The target was the ribonuclease E inhibitor RraB from Micrococcaceae: MDSRKGQTKNMSLTEELAKLREALAERAGLGDQLESKREMEHFVSFRSLREATEATTHFEQAGWQVDADIEQDQHSRFPLRVYRIQRIDVEHAENALRSVHSITLKHGGSYDGFGAVFIEADGTEPRGFFGRLFGNP

The starting design was a minibinder of 94 residues: SKTSYVIIMKAPLEEIKLGLGEVREDGDKLVIWLYHGVPRGDKTVWKLKLIEVPKDASPEEVKRKVKEAIKEVLIENNVPLEELKKVEIAFFKN

Computed backbone of the complex, before any changes:
């Protein structure tokens, strides 16, 4: 029966990818220019400091930037913020998620979520241009 | 049935960075981690703020609670509240 929980972990990767695709589709529908480079960050967590420390080393060796100094009041979980500048179209975002998820699981952690700034259609133009044209002399 | 939430930043906030984790169930509650990073010297100090909402909360209620948590973080770090207009919360269903 515990083999079904192992399949649940495999389905968990598939579910994380499906959630990512839906989030990216919603961003695109709101006008996010997914092919523009920005910092894409991933939040992951571990049950022990040792696991988080080993994962940090592995992430860095794989070319990721890691912020491990996340203050908590009284939690038994050890979060990391794993990030790099990249495109977040489906191909590039999925490749990033697979990489981070794989390293996370190798060290016994769990994937929490991702973040990135929103870059509007004409993000270099409409809102910036409207601000320059109407707001500032 | 599962809803994910994302912070959308229309411009960098001054003196603070924000991130939002996935929604997790914890008993009768939904739990979300709000990550916030504050510059301290040449480093950024990251902290977690726990957001709890009832398990049956609507996405709109979760969005409001997240915005309230962000407001609290801005106040705690002396960040002007007008910075909130740089922030939107989007949600997505699976």
């Amino acid at each position: 029966m515990d083999s079904r929980k192992g399949q649940t972990k495999n389905m968990s990767l598939t579910e994380e990818l499906a959630k990512l695709r839906e989030a990216l589709a919603e961003r695109a529908g709101l006008g996010d220019q997914l092919e523009s480079k920005r910092e894409m960050e991933h939040f992951v967590s571990f049950r022990s400091l040792r696991e988080a420390t080993e994962a940090t080393t592995h992430f860095e060796q794989a070319g990721w930037q890691v912020d491990a100094d996340i203050e908590q009041d009284q939690h038994s979980r050890f979060p990391l913020r794993v990030y790099r500048i990249q495109r977040i179209d489906v191909e590039h975002a999925e490749n990033a998620l697979r990489s981070v998820h794989s390293i996370t699981l190798k060290h016994g952690g769990s994937y929490d979520g991702f973040g990135a700034v929103f870059i509007e259609a004409d993000g270099t133009e409409p809102r910036g241009f409207f601000g320059r044209l109407f707001g500032n002399p | 049935s599962k809803t994910s939430y994302v912070i959308i930043m229309k411009a960098p906030l001054e003196e603070i960075k924000l991130g939002l984790g996935e929604v997790r169930e914890d008993g009768d509650k939904l739990v979300i981690w709000l990550y916030h990073g504050v510059p301290r010297g040449d480093k950024t100090v990251w902290k977690l703020k726990l957001i709890e909402v009832p398990k049956d909360a609507s996405p709109e209620e979760v969005k409001r609670k997240v915005k309230e948590a962000i407001k609290e973080v801005l106040i705690e770090n002396n960040v002007p509240l007008e910075e909130l207009k740089k922030v939107e919360i989007a949600f997505f269903k699976n």

The site combined a helical surface of the target (A23, E26, L30) with its strands and adjoining loops. There, nonpolar F43 and P79 lay among acidic D69, E71 and D112 and basic R77 and R81. All structures and binding effects described here were predicted, and none was measured.

## Candidate 1: M9->L

Binder M9, in the first strand, only grazed target F118. Against the current lead, the starting design, M9->L tied in predicted binding and was not kept. The pose shifted and leucine found no lasting contact, suggesting that the methionine had contributed little.

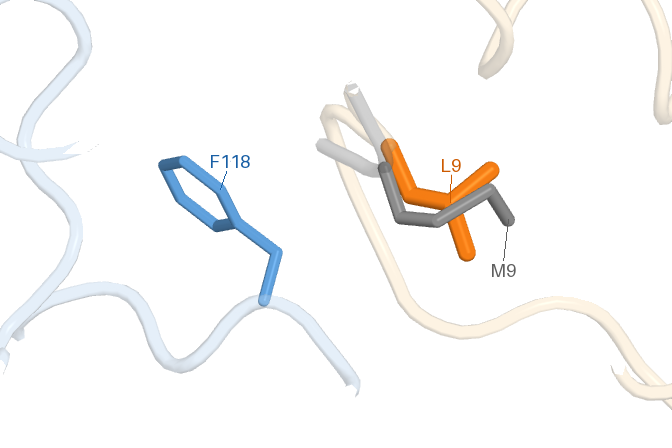
M9->L near target F118, with the old binder overlaid on the new pose, the old side chain gray, the new one orange and the target residue blue. The close-ups each come from a single predicted structure, whose polar contacts are dashed; some don't hold up in repeat predictions, and the text doesn't count them.

## Candidate 2: E22->T/V23->P

Binder loop residue E22 formed backbone hydrogen bonds with target D112 but lay near the like-charged target E16. Its neighbor V23 had no steady contact. Next to the current lead, the variant was predicted to bind far better, and both mutations were carried forward.

T22 kept the backbone pairing and rested against target K19, which P23 brushed. In the shifted pose, binder K17 gained a salt bridge to target D67, while binder R24 lost one to target D112. Relief of charge repulsion and stiffening of the loop by proline were both plausible causes, but were not tested separately.

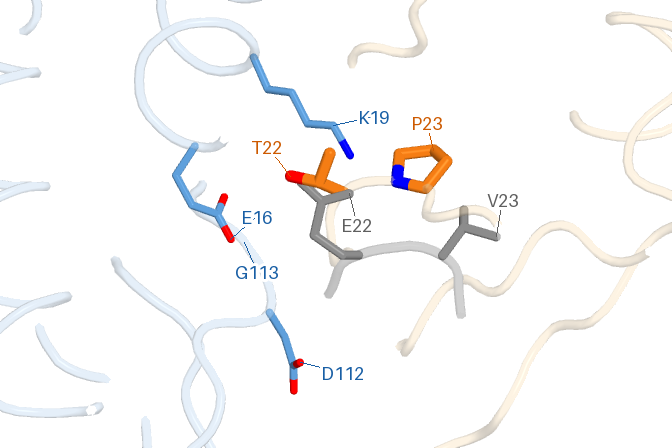
E22->T/V23->P with target E16, K19, D112 and G113.

## Candidate 3: R24->N/K43->Y

Binder R24, in the third strand, now lay against target M11, formed a salt bridge with E16 and hydrogen-bonded to the Y111 backbone. Binder loop residue K43 touched target D69. With R24->N/K43->Y, predicted binding worsened greatly.

The pose shifted, N24 hydrogen-bonded to target K19, and Y43 had no stable partner. Asparagine probably lacked the reach and charge to replace arginine, though either mutation could have contributed.

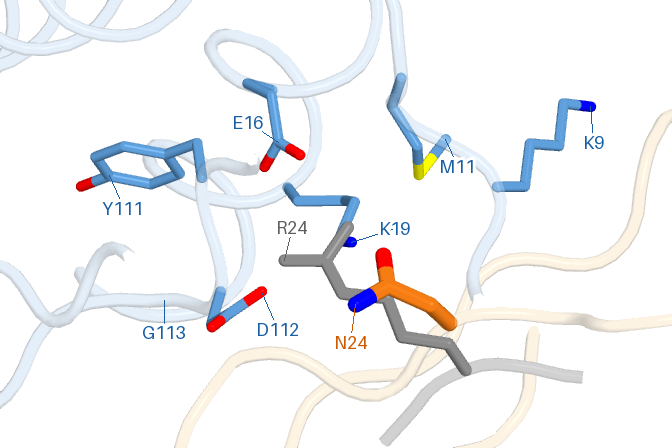
R24->N among target residues including M11, E16, K19 and Y111.

## Candidate 4: L20->F/R24->A

Binder L20, in the second strand, brushed target F114, while binder R24 engaged target M11, E16 and Y111. In predicted binding, the advantage went to the current lead by a wide margin.

F20 only grazed target F43 and F114, and A24 scarcely reached target K19. A second large loss on removing R24 pointed to its long, cationic side chain, although another mutation was again present.

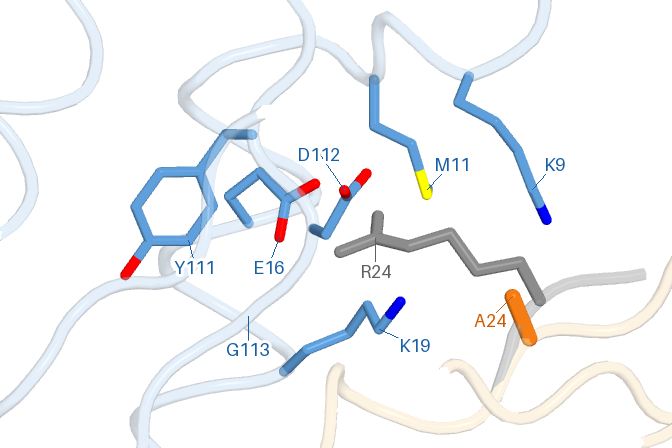
R24->A with nearby target residues, including M11, E16, K19 and Y111.

## Candidate 5: V45->R/K63->I

Binder loop residue V45 rested on target D69, and K63, in the binder's helix, had no steady target contact. Compared with the current lead, the variant was predicted to bind better, and both mutations were kept.

R45 formed salt bridges with target D69 and E71, while binder R40 gave up its bridge to the latter. I63 remained out of contact, so the likelier cause was a positive charge placed between two carboxylates.

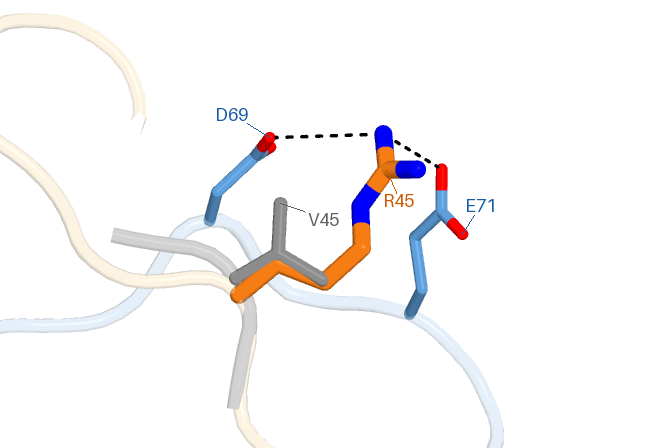
V45->R beside target D69 and E71.

## Candidate 6: I7->K/I89->R

Binder I7, in the first strand, lightly touched target R27, and binder I89, in the sixth, had no regular partner. Predicted binding held under I7->K/I89->R, and the current lead stayed. The pose shifted, but neither new side chain engaged the target, which may explain why the added charges were tolerated.

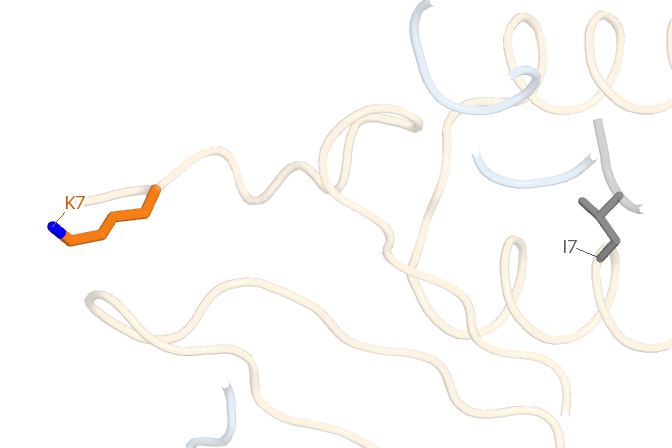
I7->K, with the old binder overlaid on the new pose and no target residue near enough to draw.

## Candidate 7: G19->I/F92->N

Binder G19, in the second strand, skimmed target F43, while binder F92, in the sixth, lay against target E22 and E26. The computed comparison strongly favored the current lead.

I19 packed against target F43, but N92 lost hold of the helix, and binder S4 lost its hydrogen bond to target E22 as the pose shifted. Removal of the ring, crowding where glycine had been, or both could have been responsible.

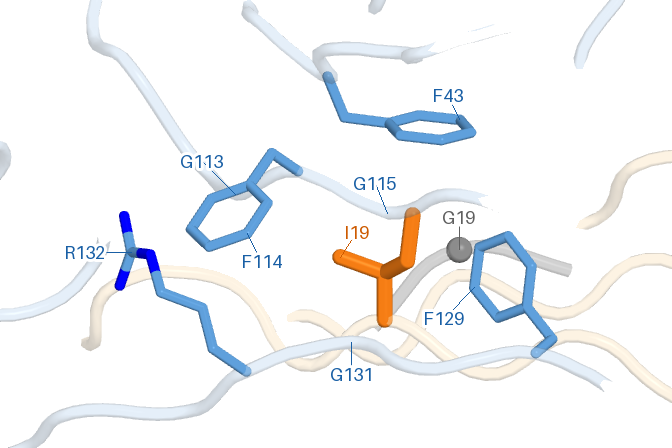
G19->I among target residues including F43, G113, F114 and G115.

## Candidate 8: Y35->F/F92->H

Binder Y35, in the fourth strand, nestled against target F43, V44, P79 and D112, hydrogen-bonding to D112 and the V44 backbone. Binder F92 touched target E22 and E26. The variant was predicted to bind about as well as the current lead and was not adopted.

F35 kept the packing without the hydrogen bonds, and H92 both touched and hydrogen-bonded to target E26. The ring at binder position 35 seemed to matter more than its hydroxyl, unless histidine offset a loss.

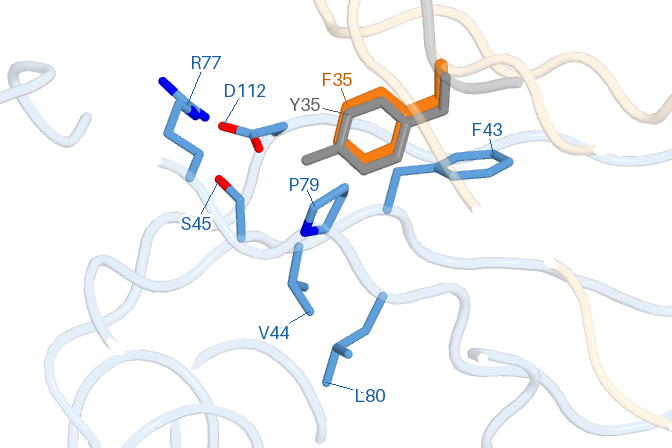
Y35->F with surrounding target residues, including F43, V44, P79 and D112.

## Candidate 9: R45->K/F91->K

Binder R45 bridged target D69 and E71, and binder F91, in the sixth strand, grazed target E26. The consequence of R45->K/F91->K was weaker predicted binding.

In a shifted pose, K45 paired only with target E71, and K91 made no steady contact. Lysine's compact amino group may have spanned two carboxylates less well than arginine's broad guanidinium, though losing F91 could also have mattered.

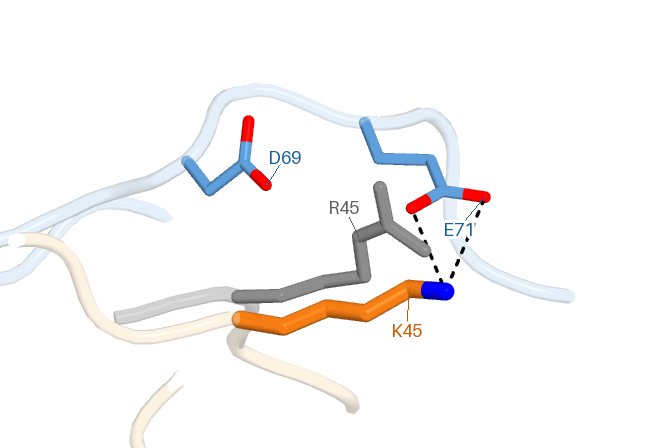
R45->K beside target D69 and E71.

## Candidate 10: I89->A

Binder I89, in the sixth strand, had no persistent target contact. I89->A drew level with the current lead in predicted binding and was set aside. Alanine also stayed unengaged despite a shift in pose, consistent with a position that did little for recognition.

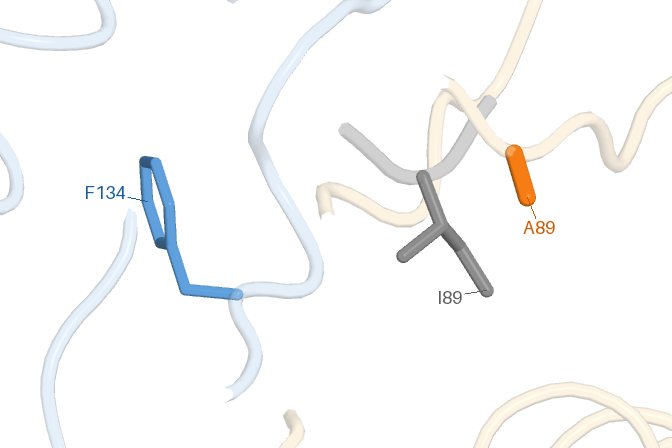
I89->A near target F134.

## Candidate 11: L18->I/K67->T

Binder L18, in the second strand, brushed target E41 and F43, and K67 in the binder's helix brushed target L133. Beside the current lead, the variant was expected to bind equally well, and it was not kept. Both replacements made the same faint contacts, so there was apparently little to gain or lose.

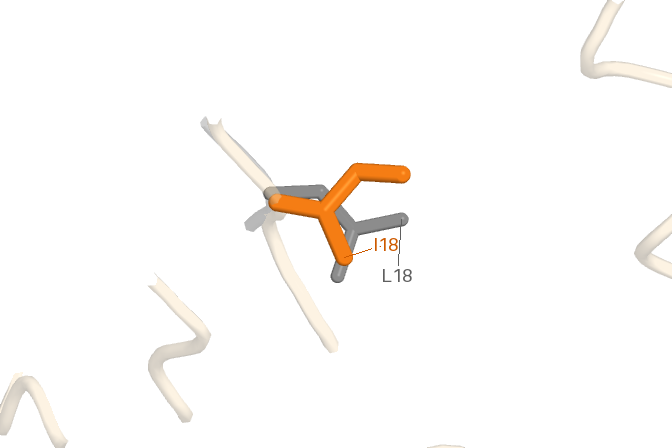
L18->I, with no target residue close enough to be shown.

## Candidate 12: Y35->R

This mutation replaced the binder ring seated against target F43, V44, P79 and D112. With Y35->R, modelled binding worsened.

The pose shifted, and R35 still touched target F43 and formed a salt bridge with E41, but it lay close to the like-charged target R81. Since phenylalanine had been tolerated, the loss probably reflected poorer packing and charge repulsion, which the new salt bridge did not repay.

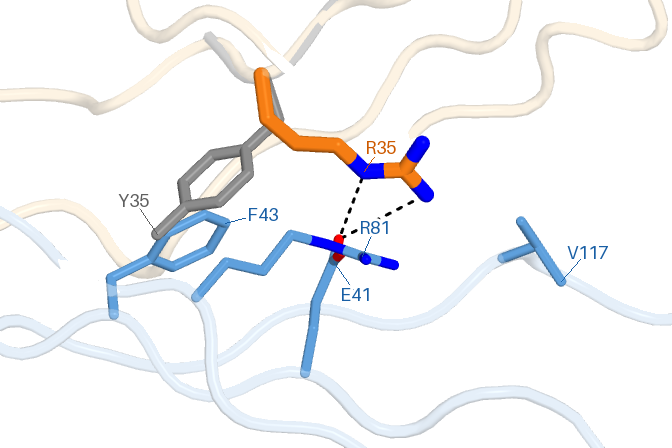
Y35->R with target E41, F43, R81 and V117, the old binder overlaid on the new pose.

## Candidate 13: R40->F/A90->V

Binder loop residue R40 formed a salt bridge with target D69, and binder A90, in the sixth strand, just reached target L30. The predicted result was a tie, leaving the current lead in place.

F40 leaned on target D69, and V90 sat against target L30. The lost bridge may have been dispensable because binder R45 served the same carboxylate, or the added packing may have compensated.

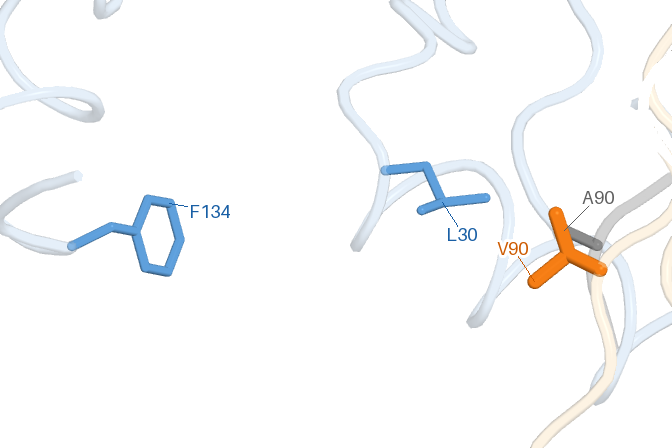
A90->V near target L30 and F134.

## Candidate 14: E88->K

Binder E88, in the sixth strand, rested against target F129. Relative to the current lead, E88->K was predicted to bind about equally and was not retained. Lysine had no stable contact, suggesting that neither the original packing nor the sign of the charge mattered much here.

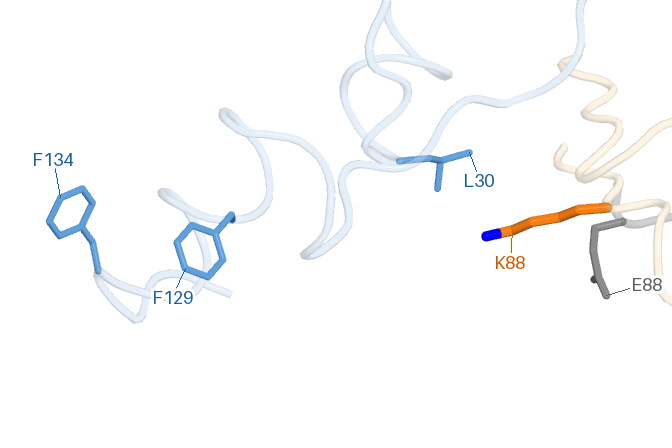
E88->K with target L30, F129 and F134.

## Candidate 15: E60->N

E60, in the binder's helix, made no sustained contact with the target. With E60->N, predicted binding improved, and the variant became the current lead.

N60 had no steady partner either. Elsewhere, binder V6, I8 and K10 gained packing against target E22, E26 and F118, respectively, while other contacts lapsed. These rearrangements did not clearly explain the gain.

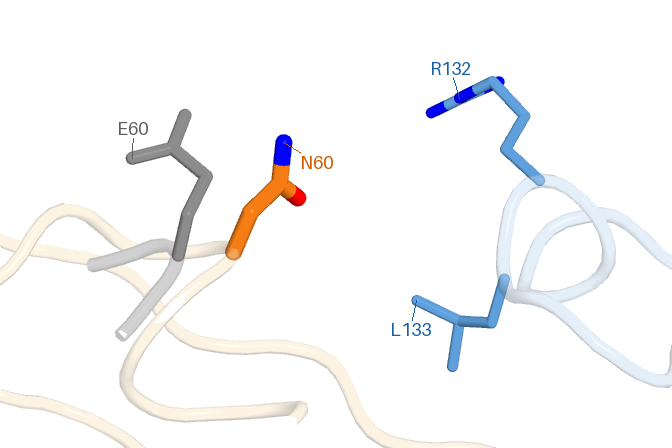
E60->N near target R132 and L133.

## Candidate 16: R45->K/E88->I

Binder R45 paired with target D69 and E71, while binder E88 now only skimmed target G128 and L133. Predicted binding gave a large advantage to the current lead.

The binder adopted a different pose, with K45 bridging only target D69 and I88 unengaged. Lysine had again served just one of the carboxylates, supporting a preference for arginine, although the size of the loss could not be assigned to it alone.

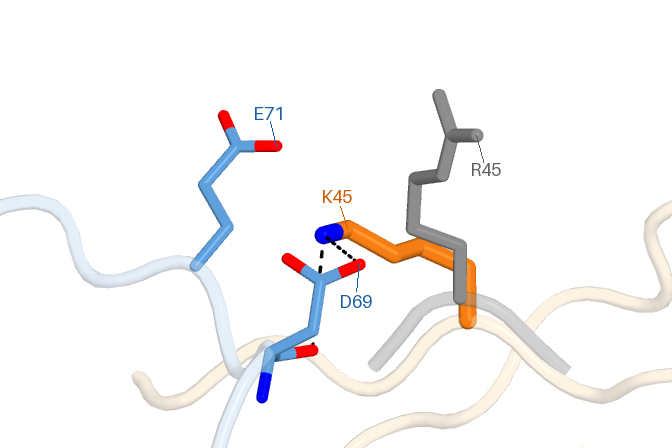
R45->K with target D69 and E71, the old binder overlaid on the new pose.

## Candidate 17: V6->N/R24->K

Binder V6, in the first strand, packed against target E22, A23 and E26, and binder R24 held target M11, E16 and Y111. Next to the current lead, the variant was predicted to bind worse.

K24 preserved the arginine's contacts, including the salt bridge, whereas N6 merely grazed target R27. Lost nonpolar packing on the helix was therefore the likelier cause, though the mutations were not separated.

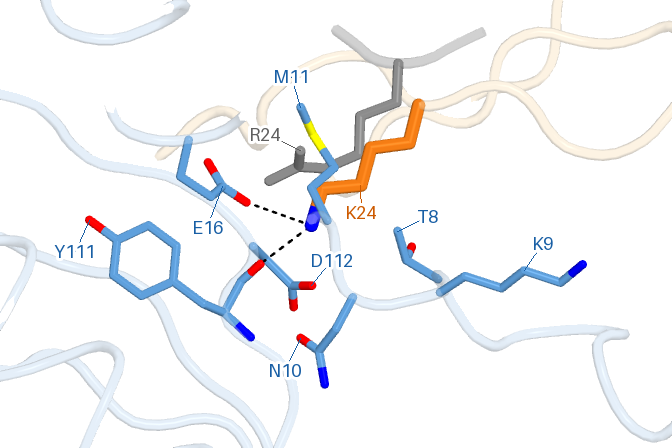
R24->K among target residues including T8, M11, E16 and Y111.

## Candidate 18: K43->W/T44->K

Binder K43 hydrogen-bonded to the backbone of target V66 and touched A68 and D69. Its loop neighbor T44 hydrogen-bonded to target D67 and the D69 backbone. Under K43->W/T44->K, predicted binding fell sharply.

The pose shifted, and W43 only brushed target D67 and R81. K44 paired with the backbone of target A68 and D69 but lost the bonds to D67. The larger side chains probably disrupted a closely fitted polar network.

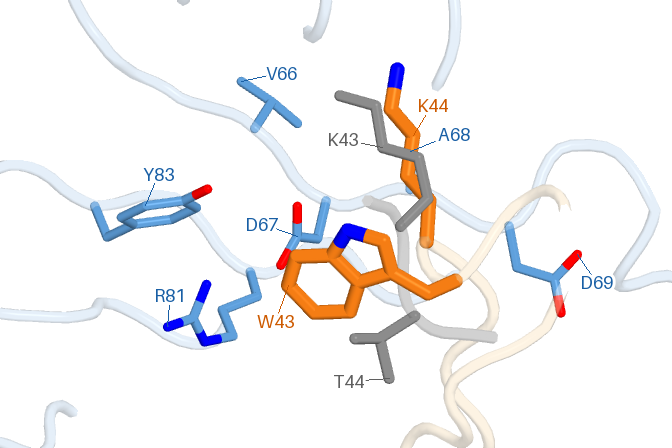
K43->W/T44->K with target V66, D67, A68, D69, R81 and Y83.

## The final design

The best design overall was candidate 15, which carried E22->T/V23->P/V45->R/E60->N/K63->I. It was predicted to bind far better than the start, with a confidently modelled interface.

Its sequence was: SKTSYVIIMKAPLEEIKLGLGTPREDGDKLVIWLYHGVPRGDKTRWKLKLIEVPKDASPNEVIRKVKEAIKEVLIENNVPLEELKKVEIAFFKN

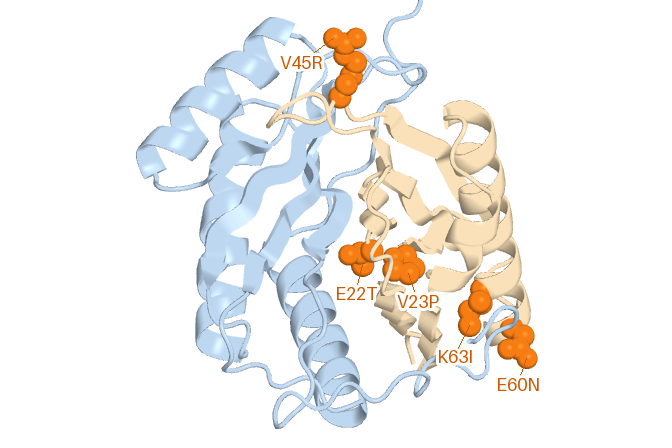
The whole final complex, with the target pale blue, the binder pale orange and the side chains that differ from the start as orange spheres.

The predictions favored a binder that met the target's acidic patches with well-placed positive charge. Arginine at binder position 45 spanned target D69 and E71, a long cationic side chain at 24 reached target E16, and binder K17 paired with target D67. A neutral threonine at 22, followed by proline, suited the backbone pairing with target D112, while binder K43 and T44 hydrogen-bonded along the target segment from V66 to D69.

For packing, the models favored an aromatic ring at binder position 35 against target F43 and P79, supported by binder W33, W46 and L48, which were never varied. Nonpolar V6, I8 and F92 of the binder covered the target helix, with histidine apparently tolerated at 92. Asparagine was preferred to glutamate at binder position 60, for no evident reason.

The predictions argued against arginine at binder position 35. On the less direct evidence of paired mutations, they also disfavored an acid at 22, short side chains at 24, lysine at 45, asparagine at 6 or 92, and added bulk at 19, 43 or 44.